The target was a shikimate kinase from unclassified Betaproteobacteria, an enzyme of the pathway that supplies aromatic amino acids.

Target sequence: MALVGLRGAGKSTLGEKLAASLDAPFVELDREVEREAGAALGEVFSMYGQDAFRRFERRALERVLKSHPRAVIAAGGSLVTDSGTYRLLLEHCYCVWLRASPTEHMQRVVAQGDLRPFHGRAAALDEIRQLLEEREDLYSRADAVIDTSNRSIRQSLAELRRALEKA

The starting binder was a miniprotein of 83 residues: SRVFEEFLTALIAVVEAYRRFMRAPDRDEYLDEFERAVRRFRRVVEEGLAEDDDEELEEYAELMEELIDLLRSRVRRVLRRRQ

Folding the sequences together gives this model.
Amino acid sequence: MALVGLRGAGKSTLGEKLAASLDAPFVELDREVEREAGAALGEVFSMYGQDAFRRFERRALERVLKSHPRAVIAAGGSLVTDSGTYRLLLEHCYCVWLRASPTEHMQRVVAQGDLRPFHGRAAALDEIRQLLEEREDLYSRADAVIDTSNRSIRQSLAELRRALEKA
Amino acid sequence: SRVFEEFLTALIAVVEAYRRFMRAPDRDEYLDEFERAVRRFRRVVEEGLAEDDDEELEEYAELMEELIDLLRSRVRRVLRRRQ
């Protein structure tokens, strides 16, 4: 099981609770990247840059998949934008997209076009709209989607367990 | 909100720099402009979150960073084809 989505969607909280209920390990992939690199995430970015972070992320995922075949994995932010690592996750895990409300608001704001503070910037706003659609397509490759907006942790956990039962 | 509008304005500047680069990808000055716009965006976010510790603002910033990652992937693909 892998959980993808924004931090505010509850990946760690739901992931920990799900793992406990399944008597399985919970793995925070960003922590495993820190172990791979021997440094905190902020230091990895500042000392080595984004490309190195993506290589550490790929290696950390490979190690976790080998070491913990029954883990619940909370994927780090923006992993879905790295096609190789995301494919590896999709091929080896039942992936659940934890969807939160900020995406819908952003889509509405950008879709309105020439809002007063952004007047004259329609081409850039259209590009942002297209990027939001591309992002949506990447996340939709997950095996299941659970909307965590306006729901309790208990409600979201129940839906997550239901999705796993159908896997 | 004013902080959200500041984040979106900085993101728009990144996109505008990206579009200038894509029109003339052999010009190093446009790649430099794109990289500077990304660094400015991150500074704007850091300052805004320090001013307003709002979980929704953090989520918008994370979403915008994912969009920037998509742009960087496109830029890297273009640079690879030139070489």

The site combined helices and loops, with nonpolar target residues such as M106, F118, I128 and L131 alongside charged ones such as R54, E127 and R135. The binder met it with helices 1 and 3. Each round tested one substitution in the working design, the best sequence up to that point. All structures and binding effects described here were predicted by computation, and none is an experimental finding.

## Round 1: E59D

Binder E59, in helix 3, rested against target G8 and P102. The E59D variant was predicted to bind better and became the working design. The aspartate kept the P102 contact, reached target L6 and hydrogen-bonded to the G8 backbone. The shorter side chain probably placed its carboxylate better against this backbone.

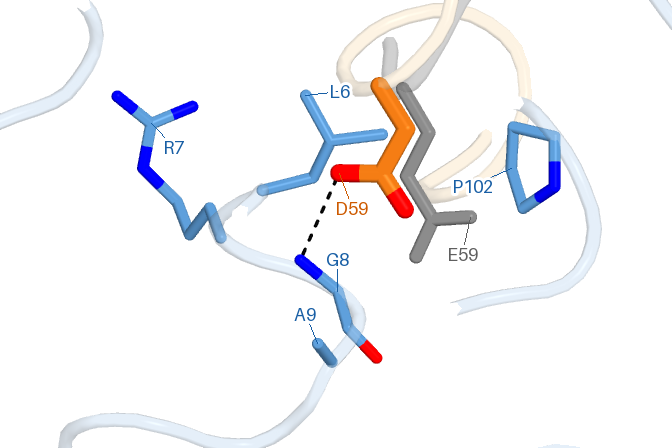
E59D near target L6, G8 and P102, with the old side chain gray, the new one orange and target residues blue. Only one of the repeated predictions is pictured each time, with dashes for its possible hydrogen bonds; the text counts only contacts that most of the models share.

## Round 2: L11E

Binder L11, in helix 1, lay against target I128. With L11E, predicted affinity stayed about level, and leucine was retained. The glutamate only grazed target M106 and I128, suggesting that the leucine's contact contributed little.

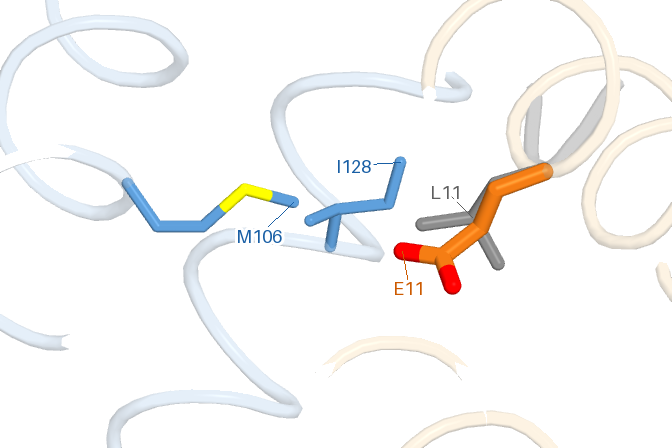
L11E beside target M106 and I128.

## Round 3: D54T

Binder D54 sat in a loop, without lasting target contact. When introduced, D54T had little effect on modelled binding and was not kept. Threonine also stayed clear of the target, which probably explained the indifference.

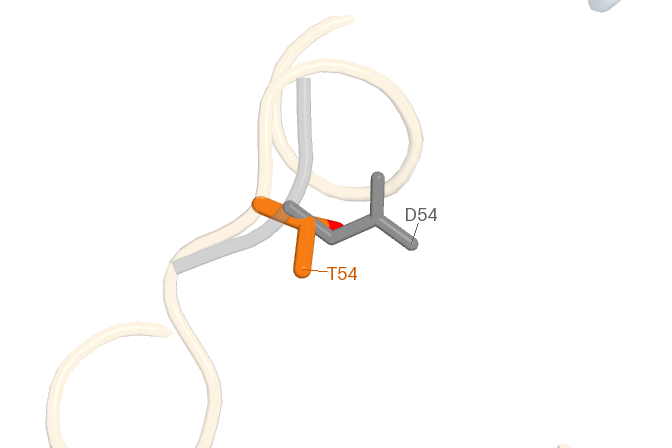
D54T, with no target residue close enough to draw.

## Round 4: E66L

Binder E66, in helix 3, touched target S78, formed a salt bridge with R135 and hydrogen-bonded to Y139. If E66L was made, binding was expected to be far poorer, so glutamate stayed. Leucine touched only target R135, and binder D69 lost its hydrogen bond to target S78. A hydrocarbon side chain apparently could not satisfy these polar partners.

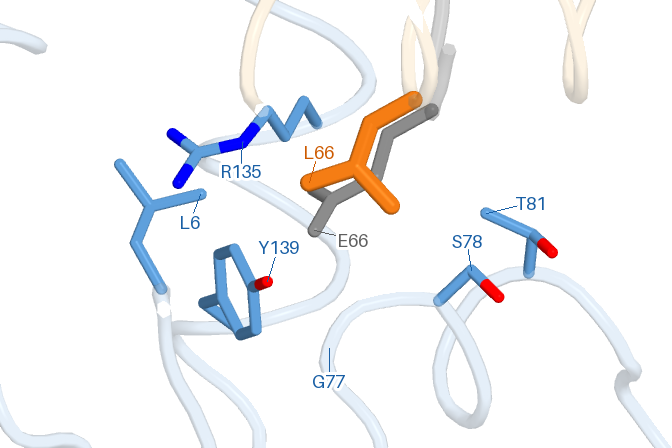
E66L among target S78, R135 and Y139.

## Round 5: R76E

Binder R76, in helix 3, formed a salt bridge with target D51. The R76E variant was predicted to bind about as well and was set aside. It put two negative charges close together, yet this was tolerated, perhaps because water screened the pair.

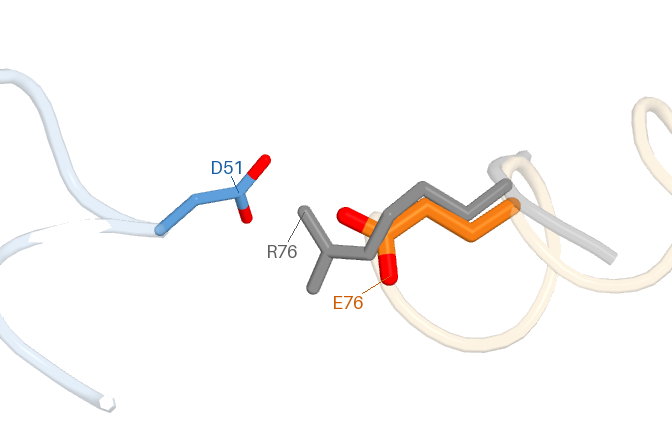
R76E beside target D51.

## Round 6: E58D

In the working design, binder E58 of helix 3 only brushed target R7. With E58D, computed affinity hardly moved, and glutamate remained. Aspartate preserved both the charge and the glancing contact, so the target probably met much the same surface.

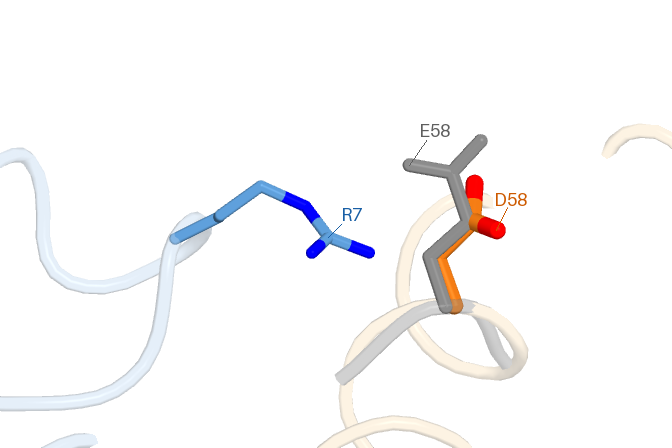
E58D near target R7.

## Round 7: D69S

Binder D69, in helix 3, hydrogen-bonded to target Q50 and S78, formed a salt bridge with R54 and touched T81. Introducing D69S left predicted binding essentially unchanged, and it was not adopted. Serine hydrogen-bonded to target Q50 and R54 and still touched T81, suggesting that a neutral polar group could stand in for the charge.

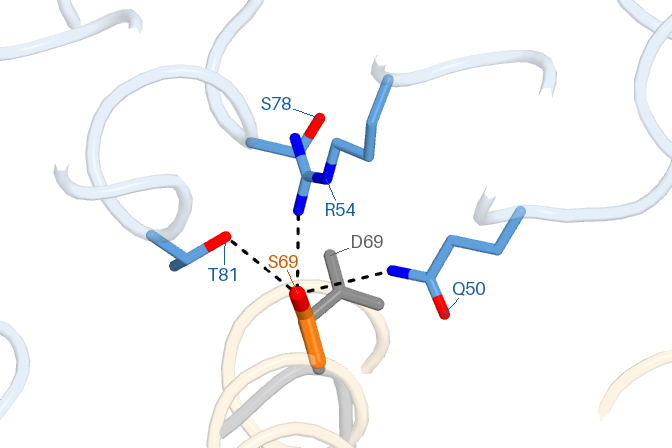
D69S among target Q50, R54, S78 and T81.

## Round 8: T9G

Binder T9, in helix 1, made only faint contact with target F118 and R121. With T9G in place, binding was expected to be comparable, and threonine stayed. Glycine was similarly marginal to the interface, so the missing side chain had probably supplied little.

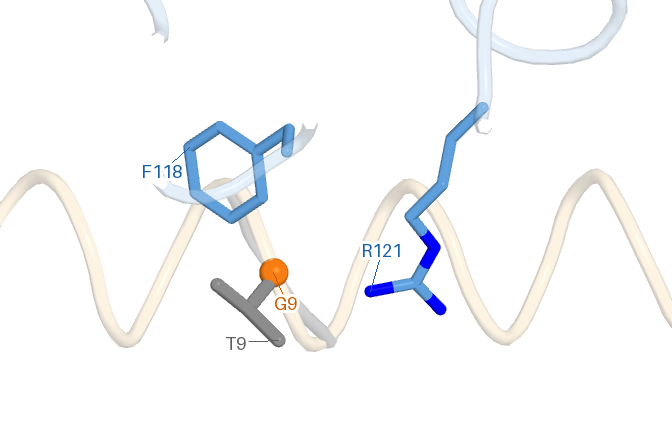
T9G near target F118 and R121.

## Round 9: M22A

Binder M22, in helix 1, had no persistent contact with the target. The M22A variant was predicted to bind better and joined E59D in the working design. Alanine made no lasting contact either, but binder E5 and L8 gained contact with target P117, and L8 with M106, while binder I12 left target L125. Helix 1 may have settled differently, although no direct contact explained the gain.

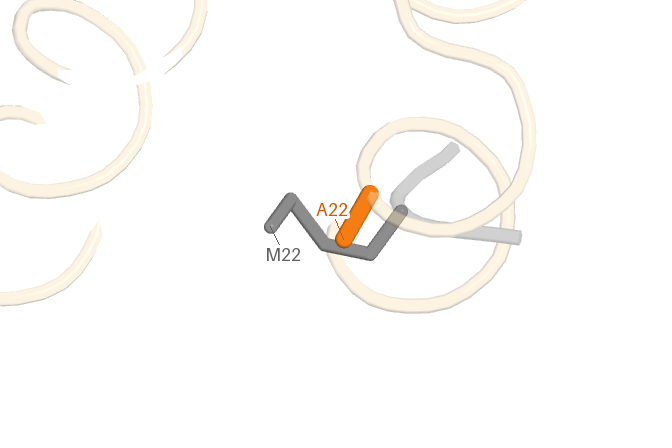
M22A, with no target residue near enough to show.

## Round 10: L70D

Binder L70, in helix 3, nestled among target T81, L131, E134 and R135. With L70D, predicted affinity fell sharply, and leucine was kept. Aspartate formed a salt bridge with target R135 but gave up the leucine's packing. The new charge pair apparently could not repay that loss, and nearby target E134 may have repelled it.

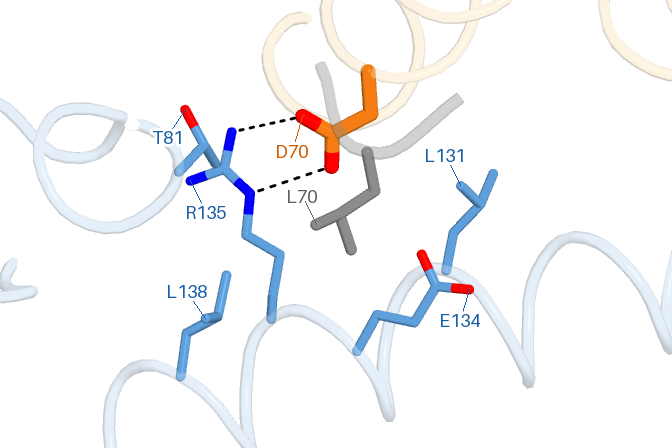
L70D among target T81, L131, E134 and R135.

## Round 11: L70Y

L70Y replaced the same leucine, with its contacts to target T81, L131, E134 and R135. When introduced, it severely impaired modelled binding and was dropped. Tyrosine touched target L131, E134 and L138 but lost T81 and R135. Taken with L70D, this suggested a pocket suited to a medium-sized aliphatic side chain.

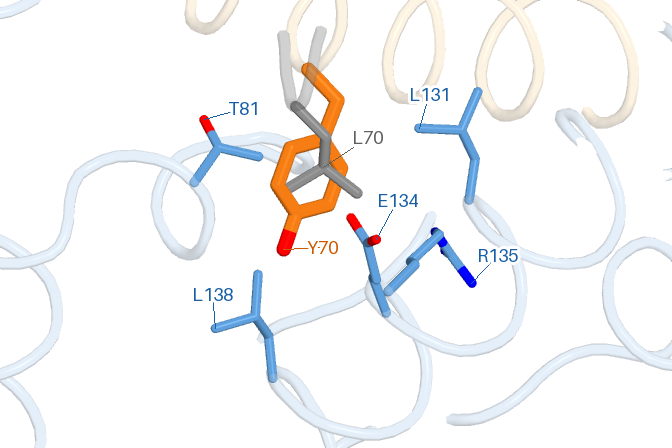
L70Y with target T81, L131, E134, R135 and L138.

## Round 12: D69A

Binder D69 now hydrogen-bonded to target Q50, paired with R54 and touched T81. If D69A was made, binding was expected to be poorer, so aspartate remained. Alanine held only the T81 contact. Since serine had been tolerated in the earlier working design, hydrogen bonding probably mattered more here than charge.

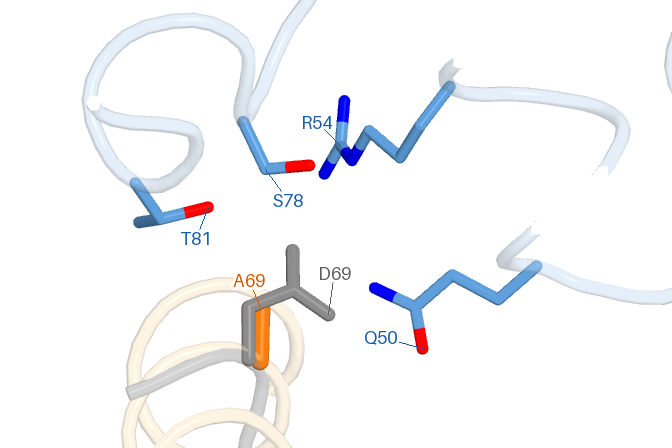
D69A near target Q50, R54 and T81.

## Round 13: R19M

Binder R19, in helix 1, formed a salt bridge with target E127. The R19M variant was predicted to bind about equally well and was not carried forward. Methionine lay against target A123 instead. Either this offset the lost bridge, or the bridge had been worth little.

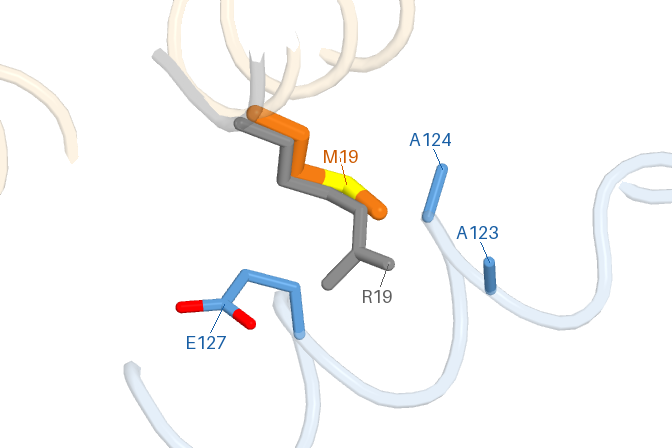
R19M near target A123 and E127.

## Round 14: E66Q

Binder E66 touched target G77 and S78, besides its salt bridge to R135 and hydrogen bond to Y139. With E66Q, computed affinity decreased, and glutamate was retained. Glutamine hydrogen-bonded to target R135, Y139 and the G77 backbone, but could form no salt bridge. Because the two side chains are similar in shape, the loss pointed to the negative charge.

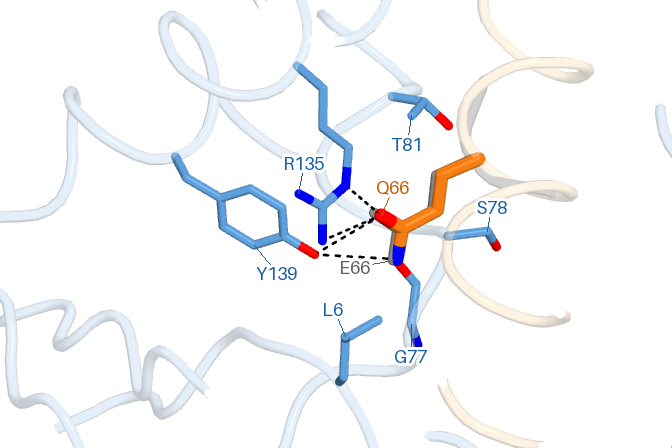
E66Q among target G77, R135 and Y139.

## Round 15: E66W

E66W replaced the same glutamate, the partner of target G77, S78, R135 and Y139. When introduced, it greatly weakened predicted binding and was rejected. Tryptophan touched all of these plus target V80, T81 and L138, and hydrogen-bonded to Y139 and the G77 backbone. Broader contact did not compensate: like leucine and glutamine, it lacked the charge to pair with R135, and its bulk may have added strain.

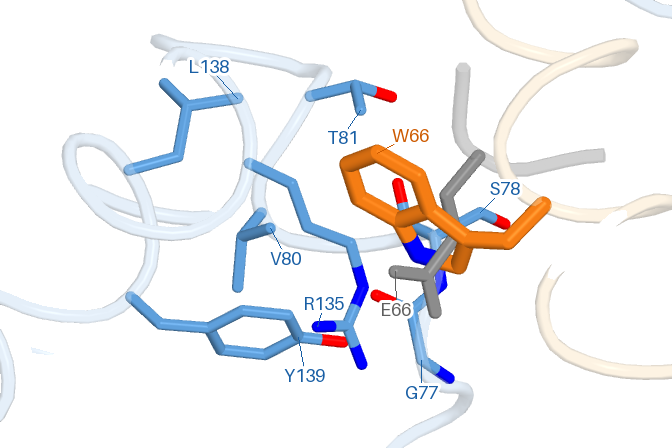
E66W among target G77, S78, V80, T81, R135, L138 and Y139.

## Round 16: L67K

Binder L67, in helix 3, lay against target L131, L132 and R135. With L67K in place, binding was expected to be far poorer, and leucine stayed. The variant could not be placed reliably on the target, so its contacts were unknown. A positive charge would plausibly be unwelcome beside two leucines and an arginine.

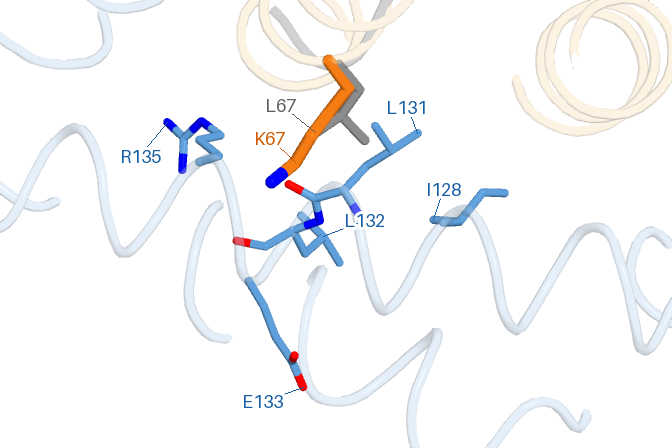
L67K laid onto the earlier design's pose, near target L131, L132 and R135.

## Round 17: Y60W

Binder Y60, in helix 3, rested on target P102 and H105 and hydrogen-bonded to the histidine. The Y60W variant was predicted to bind worse and was discarded. Tryptophan touched both residues but lost the hydrogen bond, a likely cause. Helix 1 also lost the contacts gained with M22A, though that had happened with several unrelated substitutions.

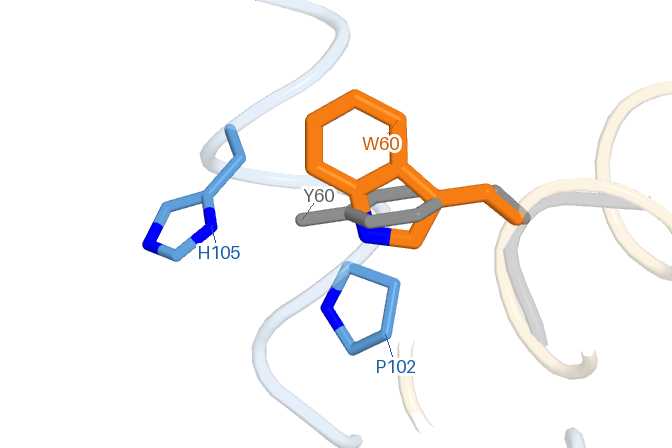
Y60W against target P102 and H105.

## What the target favored

The best design was E59D+M22A. It had a confidently modelled interface and was predicted to bind better than the starting binder.

Final sequence: SRVFEEFLTALIAVVEAYRRFARAPDRDEYLDEFERAVRRFRRVVEEGLAEDDDEELEDYAELMEELIDLLRSRVRRVLRRRQ

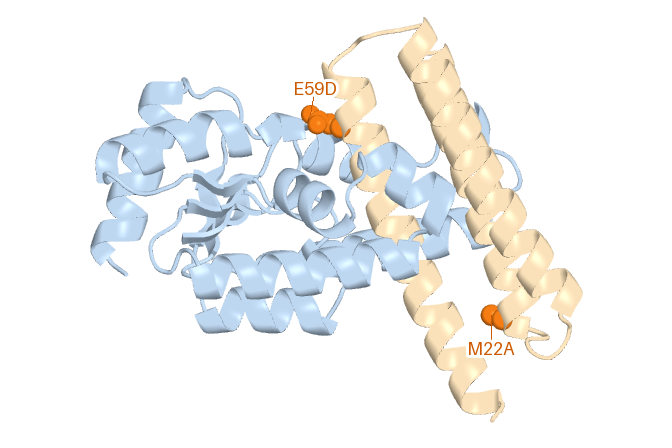
The final complex, with the target pale blue, the binder pale orange and the side chains that differ from the start as orange spheres.

The predictions placed the most demanding positions on binder helix 3. They favored glutamate at 66, paired with target R135 and Y139, and leucines at 67 and 70, against target L131 and its neighbors. They also favored aspartate at 59 by the target G8 backbone, tyrosine at 60 by target H105, and a hydrogen-bonding residue at 69 facing target Q50 and R54.

On helix 1, alanine was preferred to methionine at 22, apparently indirectly. Binder F4, L8, I12 and V15 covered target M106, F118 and I128, but their importance went untested. Binder positions 9, 11, 19, 54, 58 and 76 each tolerated the one substitution tried.

The predictions argued against removing the charge at binder position 66, placing lysine at 67, putting an acid or a large aromatic ring at 70, and giving up the hydrogen bonds at 60 or 69.